# A nanobody against a Devosia NlpC/P60 protein

The target is an NlpC/P60 domain-containing protein from Devosia sp., and the sequence shown may be just one of its domains. The site spans a largely alanine-lined helix near the N terminus, the end of a second helix, and nearby loops.

Target sequence: MSALTNAIIAATRGWIGTPYRHQGCLKGSGCDCLGLIRGVWQEIYGEPATEIPPYAQFEKDVAGAARLLNAAQKYLHEGEAPPRPGQVILFQLCRQMPPRHCAILVSNFKFIHAQERLGVVEVNLDKKWMRRIHSIYSFEEKV

Starting nanobody sequence: QVQLQESGGGLVQPGGSLRLSCAASGTTIGGHLVGWYRQAPGKERELVASIFGRGTAAYAESVEGRFTISRDNVKNTLYLQMNSLKPEDTAMYYCRDFKYGSWGQGTQVTVSS

Folding the sequences together gives this model.
């Protein structure tokens, strides 16, 4: 694994235990799933991932899903399956629905995300989660 | 404007040590990810060591345990201590600031008998 991949994983692990907060992006104080990605991005690049429009309180609506996908496309670089450690995964509830959740893969079989009940936690990427993968993005720059 | 100046490269025998320095201006090294890349002849640049936050370091597998990245926020300088050098470590070494995407001019490290 590259040193950048290892830096992304280390940064993401530092967020474990951060409570869930809708639209939050503050390590240790509160974040949501997108806020985790934005926070790690800021630790790497030193600039906030700004200009993401406010999304609905209920992240399940179509506008919220569009904002998540647009943010990933604007700030990250789309990759291909299978996901690799250090990449951002966007999840969907079913194939016809837009993605509404995101996480960072920290090993071939584990990811970290902000969960409403538990905050930022590490989770097994089991078959149920694998079936919900919509798209994959990298922090790494494309040449 | 960001300027990065590497120094400390040279010729060493296998098993030897070198310490690289990267003096920075126009950026604050302690505020974001900074790191050392290397480029061997005919190969792509690769990030071998990086540091962020309160001193959290990350390494490529090929150098872990042999290289140590550090920084001096007062001198605004990034360091790479390279121990147990191998011929495969022969490359031009560059420091990079990830906030501005800036590169130094590089310093040559050559490991040969």
């Amino acid at each position: 694994m590259s040193a950048l991949t290892n830096a992304i994983i280390a940064a993401t692990r530092g967020w474990i235990g951060t409570p869930y907060r809708h639209q939050g992006c503050l390590k240790g104080s509160g974040c949501d799933c997108l806020g985790l990605i934005r926070g790690v991005w800021q630790e790497i690049y030193g600039e906030p991932a700004t200009e993401i429009p406010p999304y609905a309180q209920f992240e399940k609506d179509v506008a919220g899903a569009a904002r998540l996908l647009n943010a990933a496309q604007k700030y990250l670089h789309e990759g291909e399956a299978p996901p690799r450690p250090g990449q951002v995964i966007l999840f969907q509830l079913c194939r016809q629905m837009p993605p509404r959740h995101c996480a960072i893969l920290v090993s071939n079989f584990k990811f970290i995300h902000a969960q409403e009940r538990l905050g930022v936690v590490e989770v097994n990427l089991d078959k149920k989660w694998m079936r919900r993968i919509h798209s994959i993005y990298s922090f790494e720059e494309k040449v | 404007q960001v300027q990065l100046q590497e120094s400390g490269g040279g010729l060493v025998q296998p098993g030897g040590s070198l310490r690289l320095s990267c003096a920075a201006s126009g950026t604050t090294i302690g505020g974001h990810l900074v790191g050392w890349y290397r480029q061997a002849p005919g190969k792509e640049r690769e990030l071998v060591a990086s540091i962020f936050g309160r001193g959290t370091a990350a390494y490529a597998e090929s150098v872990e345990g042999r290289f140590t990245i550090s920084r001096d926020n007062v001198k605004n300088t990034l360091y790479l201590q390279m121990n147990s050098l191998k011929p495969e470590d022969t490359a031009m070494y560059y420091c990079r600031d990830f906030k501005y995407g800036s590169w130094g001019q590089g310093t040559q490290v050559t490991v040969s008998s």

Residues are numbered sequentially along each chain, without an antibody numbering scheme. All structures and outcomes here are model predictions, and none has been tested in the laboratory. Each design makes replacements in the nanobody, or binder, and is compared with the reference, the best design up to that point.

## CDR2 and CDR3 at the two helices

The first design combines tyrosine 59 to tryptophan with phenylalanine 98 to tyrosine. Binder Tyr59, in CDR2, hydrogen-bonds through its backbone to target Asn6, while Phe98, in CDR3, rests against target Tyr45. The modelled interface deteriorates sharply, and no reliable binding arrangement emerges. Either the larger ring or the added hydroxyl could be responsible.

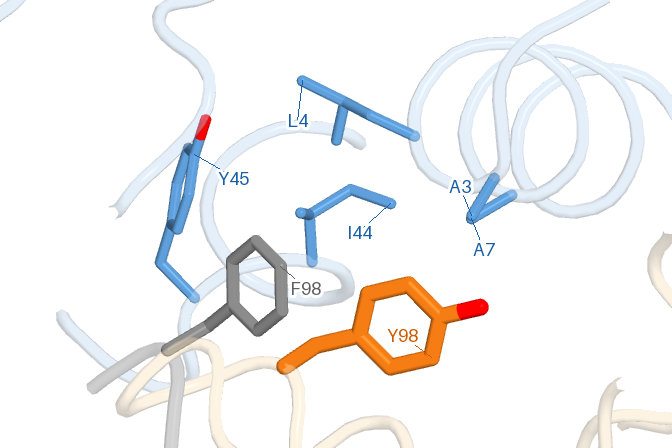
Phenylalanine 98 to tyrosine near target Ile44 and Tyr45, with the old side chain gray, the new one orange and target residues blue. The close-ups each come from a single predicted structure, whose polar contacts are dashed; the description keeps to bonds found in a majority of the models.

The next replacement is serine 50 to tryptophan, in CDR2, where the serine only grazes target Ala3 and Ala7. By the model, this design is far less likely to bind, and it cannot be placed with confidence. The space against the helix is probably too shallow for an indole ring.

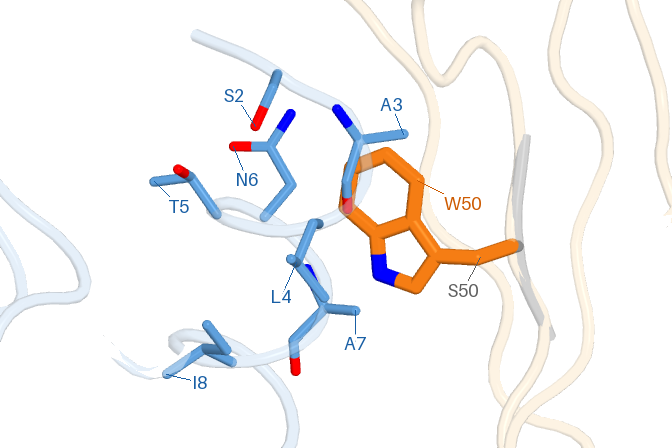
Serine 50 to tryptophan, overlaid on the reference pose beside target Ala3, Leu4 and Ala7.

## CDR1 at the end of the second helix

Histidine 32 to valine changes a binder residue that lies against target Gly46. Predicted affinity falls steeply, leaving no trustworthy pose. A short, branched side chain may be unable to cover the exposed backbone as a flat ring does.

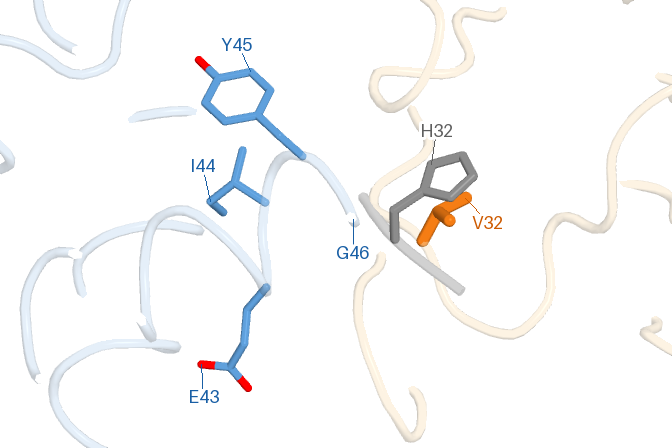
Histidine 32 to valine, overlaid on the reference pose near target Tyr45 and Gly46.

Histidine 32 to methionine puts a longer, flexible chain in place of the same ring beside target Gly46. The modelled interaction gets much weaker, again without a dependable pose. Reach and hydrophobicity alone seem insufficient, which suggests that shape matters here.

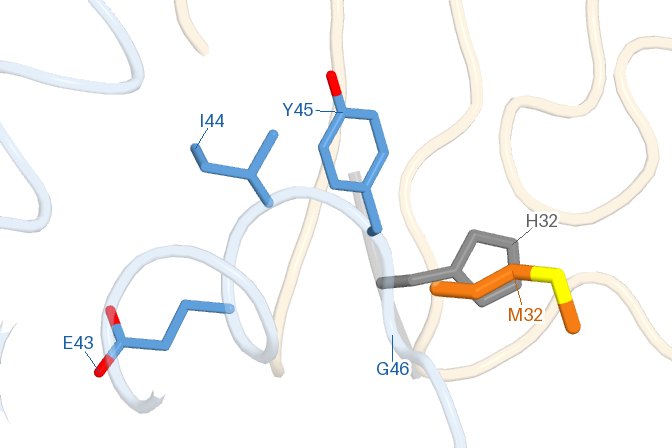
Histidine 32 to methionine beside target residues Glu43 to Gly46.

## CDR2 along the N-terminal helix, and the CDR3 edge

Threonine 56 to leucine alters a CDR2 residue that just brushes target Ala10. Predicted affinity is essentially unchanged, and the starting design remains the reference. The leucine finds no lasting contact, so its extra surface apparently goes unused. Elsewhere, binder Phe52 gains contact with target Glu43, and binder Lys99 loses target Glu47.

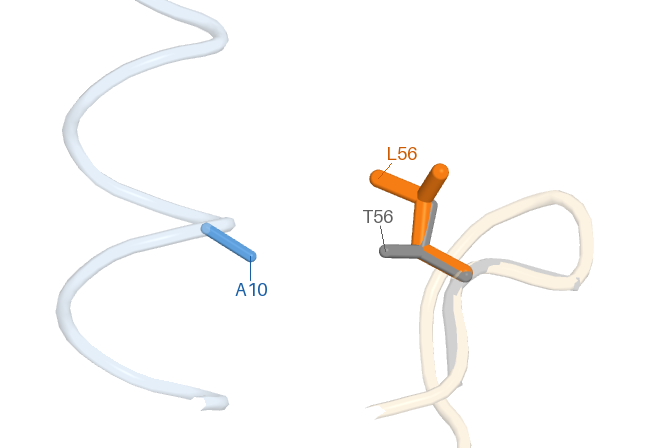
Threonine 56 to leucine near target Ala10.

Another design pairs serine 50 to tryptophan with lysine 99 to phenylalanine. The serine lightly touches target Ala3 and Ala7, and the CDR3 lysine lies against target Tyr45 and Glu47. The modelled interface deteriorates badly and has no well-defined arrangement. The tryptophan does this by itself, so little can be learned about the phenylalanine.

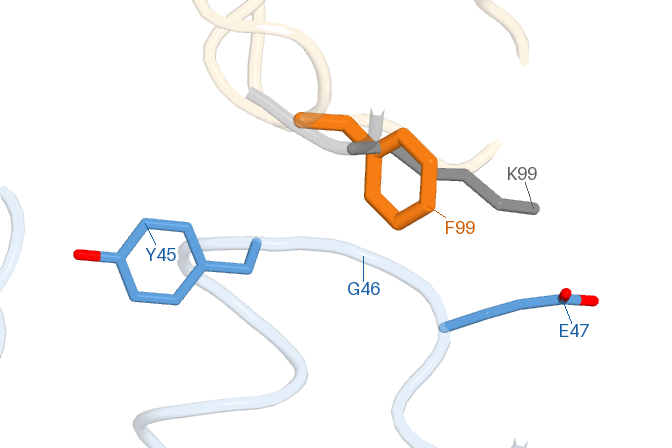
Lysine 99 to phenylalanine beside target Tyr45, Gly46 and Glu47.

Phenylalanine 52 to aspartate replaces a CDR2 ring that covers target Ala7, Ala10 and Ala11. Binding becomes much less likely in the model, which finds no convincing pose. Alanine methyl groups offer a carboxylate nothing in return for shedding its water, and nearby target Glu43 may repel it.

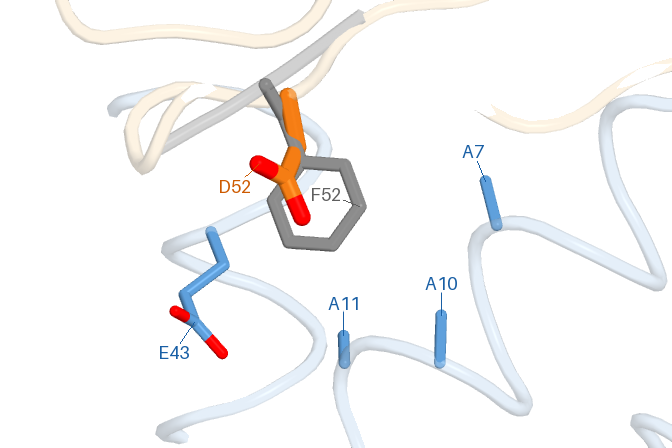
Phenylalanine 52 to aspartate, overlaid on the reference pose near target Ala7, Ala10, Ala11 and Glu43.

Tyrosine 59 to methionine revisits the binder residue whose backbone bonds to target Asn6. Predicted affinity drops a long way, and the nanobody's placement becomes uncertain. The contacts do not explain this, since methionine has the same backbone groups.

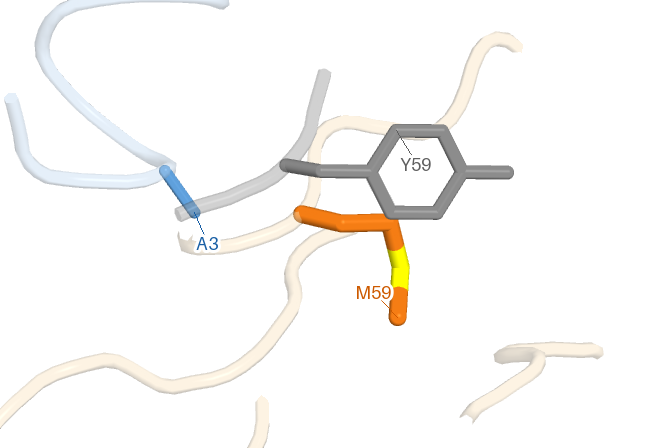
Tyrosine 59 to methionine near target Ala3.

## Where CDR1 and CDR2 meet the target

Histidine 32 to tyrosine exchanges the binder's ring at target Gly46 for a larger one. The modelled interface improves, and this design becomes the reference. Tyr32 now packs against target Tyr45. Given the results with valine and methionine, a flat aromatic side chain appears to suit this spot, and the larger ring probably reaches the target's tyrosine more easily.

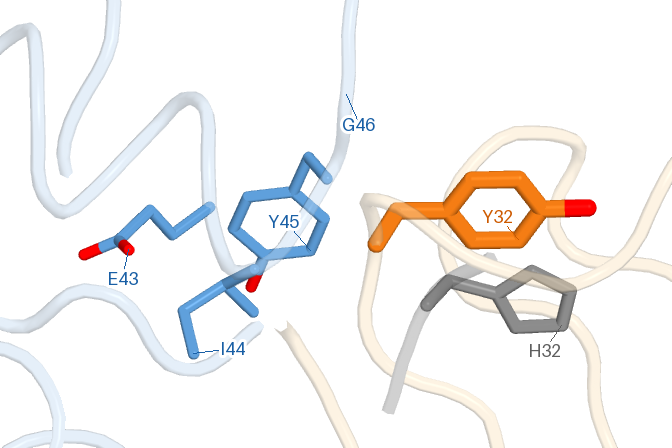
Histidine 32 to tyrosine beside target Tyr45 and Gly46.

With Tyr32 in place, phenylalanine 52 to leucine changes the ring lying over target Ala7, Ala10 and Ala11. Predicted affinity rises, so the leucine is carried forward too. It retains only the Ala11 contact, while binder Leu33 packs against target Ala7 and binder Arg54 approaches the similarly charged target Lys27. Leucine stays nonpolar, unlike aspartate, and its smaller size may let neighbouring residues settle closer.

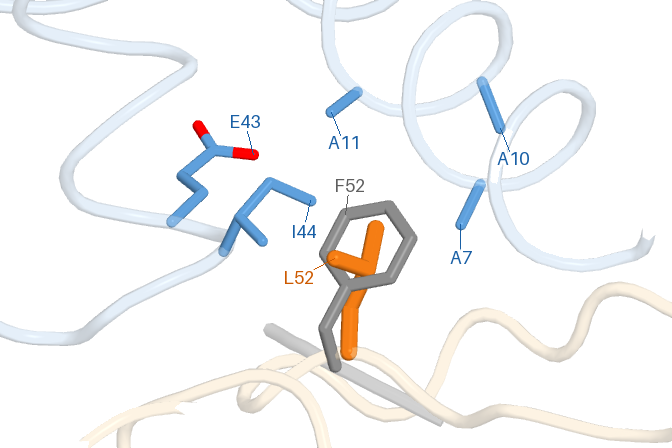
Phenylalanine 52 to leucine near target Ala7, Ala10, Ala11, Glu43 and Ile44.

Leucine 33 to glycine removes a CDR1 side chain that touches target Ala7 and Ile44, at a residue with backbone hydrogen bonds to target Glu43 and Ile44. The modelled interaction holds about level, and the reference stays. Both bonds survive. Binder Ser50 gains a hydrogen bond to the backbone of target Ala3, Leu52 moves from target Ala11 to Ala7 and Glu43, and Lys99 loses target Glu47. The new contacts plausibly offset those lost.

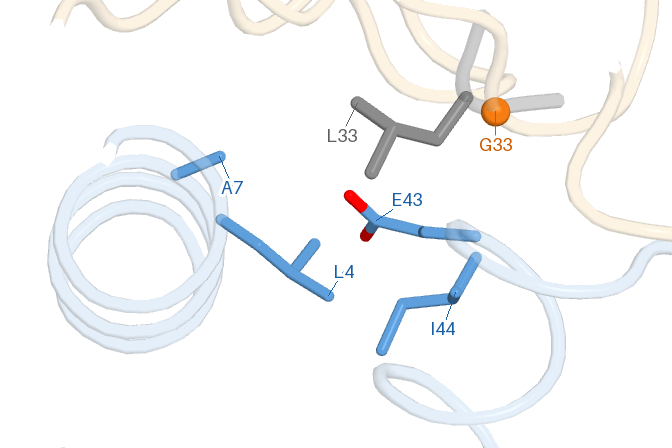
Leucine 33 to glycine near target Leu4, Ala7, Glu43 and Ile44.

Serine 50 to asparagine comes together with leucine 52 to phenylalanine. In the reference, the serine skims target Ala3 and Ala7, and the leucine contacts target Ala11. The model rates this design less likely to bind. Asn50 hardly reaches target Ala7, while Phe52 meets target Ala7, Ala11 and Glu43.

The nanobody also shifts, gaining contacts that include a salt bridge from its Arg96 to target Glu141, but its framework Leu47 leaves target Ala3 and Leu4. Undoing the favorable leucine may account for part of the decline, and the asparagine's share is unknown.

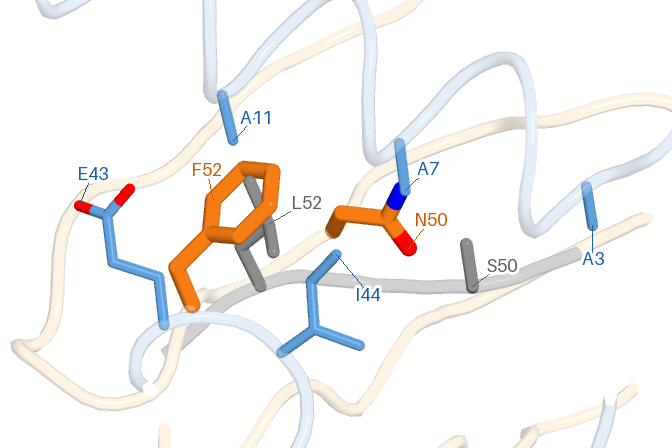
Serine 50 to asparagine and leucine 52 to phenylalanine near target Ala3, Ala7, Ala11 and Glu43.

Leucine 33 to glycine is next combined with serine 50 to proline. The leucine packs against target Ala7 and Ile44, and the serine sits loosely by target Ala3 and Ala7. The modelled interaction gets much stronger, and both replacements enter the reference.

Binder Pro50 packs against target Ala3 and Leu4, Gly33 keeps both backbone bonds, and Leu52 trades target Ala11 for Ala7, Glu43 and Ile44. Binder Tyr59 loses its bond to target Asn6, and Lys99 no longer packs on target Glu47. Since glycine alone changes little, the gain points to proline, whose compact nonpolar ring seems to fit the shallow helix surface. Proline is not tried alone, so it may depend on the room glycine leaves.

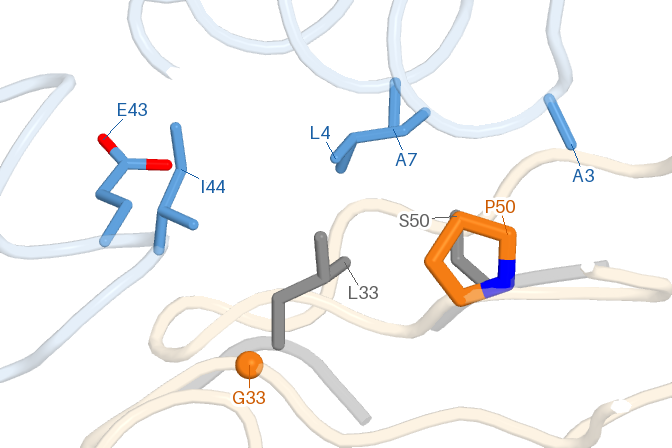
Leucine 33 to glycine and serine 50 to proline near target Ala3, Leu4, Ala7, Glu43 and Ile44.

## The CDR2 rim and its neighbours

Threonine 56 to leucine returns in this new setting, where the threonine rests on target Ala10 and Ala11. Predicted affinity falls. The leucine keeps both contacts and adds target Ala7, so more contact is not necessarily better. Extra bulk that was harmless when this position barely met the helix may now crowd it.

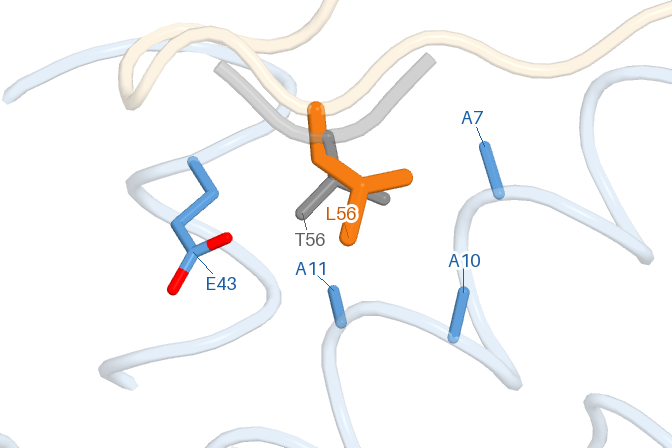
Threonine 56 to leucine beside target Ala7, Ala10 and Ala11.

Tyrosine 32 to threonine is paired with threonine 56 to tryptophan, changing the binder's contacts with target Tyr45 and with target Ala10 and Ala11, respectively. The modelled interface deteriorates severely, with no credible pose. Both losing the ring at 32 and enlarging 56 resemble earlier unfavorable replacements, but their effects cannot be separated here.

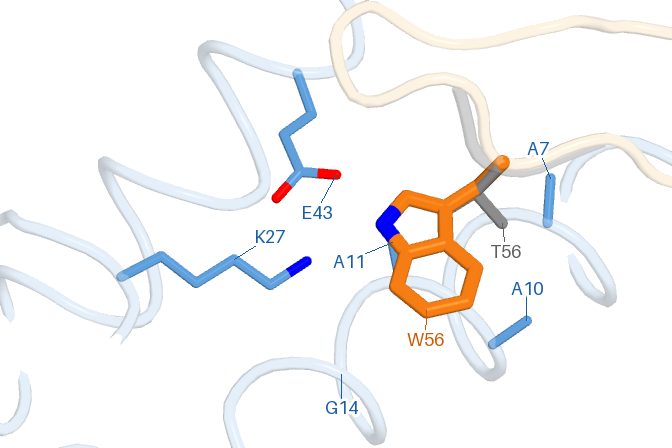
Threonine 56 to tryptophan, overlaid on the reference pose near target Ala7, Ala10, Ala11 and Lys27.

Tyrosine 59 to arginine affects a binder residue that now only grazes target Ala3 and Asn6. By the model, binding is about as likely as before, and the tyrosine is retained. Arginine makes the same faint contacts. The position seems peripheral in this reference, although methionine's effect in the starting design warns against assuming that anything fits.

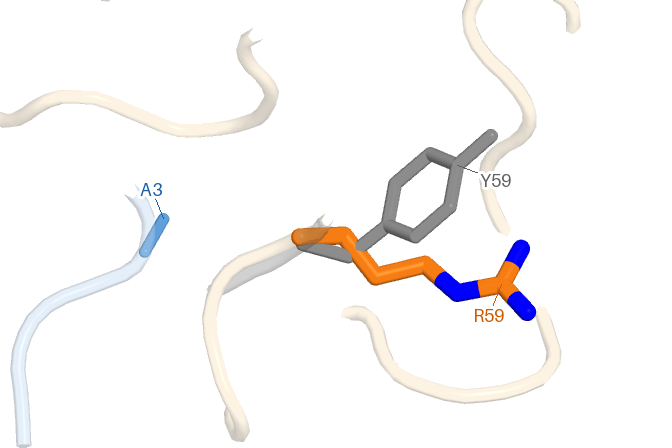
Tyrosine 59 to arginine near target Ala3.

## CDR1 and CDR3 around target Tyr45

One design joins tyrosine 32 to glutamine with lysine 99 to tyrosine. Both original residues pack against target Tyr45, and the lysine also hydrogen-bonds to the backbone of target Glu47. The modelled interaction weakens greatly.

Gln32 merely skims target Glu43 through Gly46, while Tyr99 touches target Tyr45 and Glu47 without the hydrogen bond. Binder Gly33 and Leu52 lose their bond and packing, respectively, with target Glu43, and Phe98 loses target Ile44. This fits a need for a ring at 32, though either replacement could contribute.

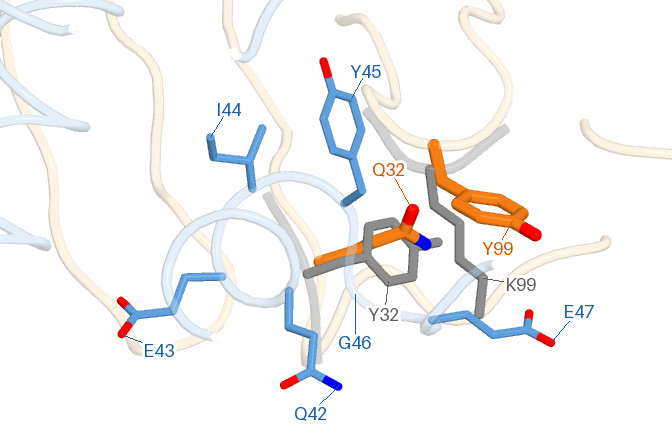
Tyrosine 32 to glutamine and lysine 99 to tyrosine beside target residues Gln42 to Glu47.

Glycine 33 to tyrosine adds a ring where the binder's backbone bonds to target Glu43 and Ile44. Predicted affinity falls sharply. Tyr33 packs against target Leu4, Ile44 and Tyr45, but its backbone now bonds to Tyr45 and the whole nanobody shifts. Binder Tyr32 slides from target Tyr45 to Glu47, Pro50 loses target Ala3, and Leu52 loses target Glu43. A new salt bridge between binder Glu44 and target Lys142 does not compensate. The ring is probably too large for a position that has accepted leucine and glycine.

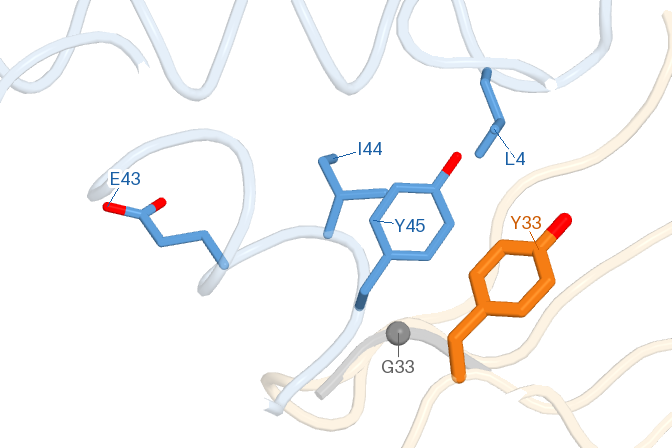
Glycine 33 to tyrosine near target Leu4, Glu43, Ile44 and Tyr45.

## The resulting interface

The best design carries histidine 32 to tyrosine, leucine 33 to glycine, serine 50 to proline and phenylalanine 52 to leucine. Its interface is confidently modelled, and its predicted affinity is far above that of the starting nanobody.

Final sequence: QVQLQESGGGLVQPGGSLRLSCAASGTTIGGYGVGWYRQAPGKERELVAPILGRGTAAYAESVEGRFTISRDNVKNTLYLQMNSLKPEDTAMYYCRDFKYGSWGQGTQVTVSS

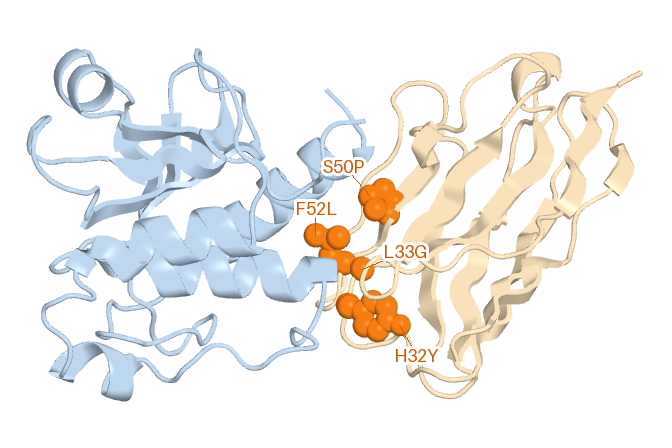
The whole final complex, with the target pale blue, the binder pale orange and the side chains that differ from the start as orange spheres.

Along the target's N-terminal helix, the predictions favor compact, mostly nonpolar binder side chains. Pro50 and framework Leu47 cover target Ala3 and Leu4, Ala58 meets target Asn6 and Ala7, and Thr56 rests on target Ala10 and Ala11. Binder Leu52 bridges the helices by touching target Ala7, Glu43 and Ile44.

At the end of the second helix, they favor an aromatic residue at binder position 32 against target Tyr45, with tyrosine the best of those tried. Glycine at 33 does best when paired with Pro50, and the backbones of binder Gly33 and Gly53 hydrogen-bond to the helix end. Binder Phe98 and Lys99 also flank target Tyr45, although neither is varied alone.

The predictions argue against bulky side chains at binder positions 33, 50 and 56, a negative charge at 52, and losing the ring at 32. On this shallow site, they favor a close fit that preserves the backbone bonds to target Glu43 and Ile44 over added contacts that push the nanobody out of position.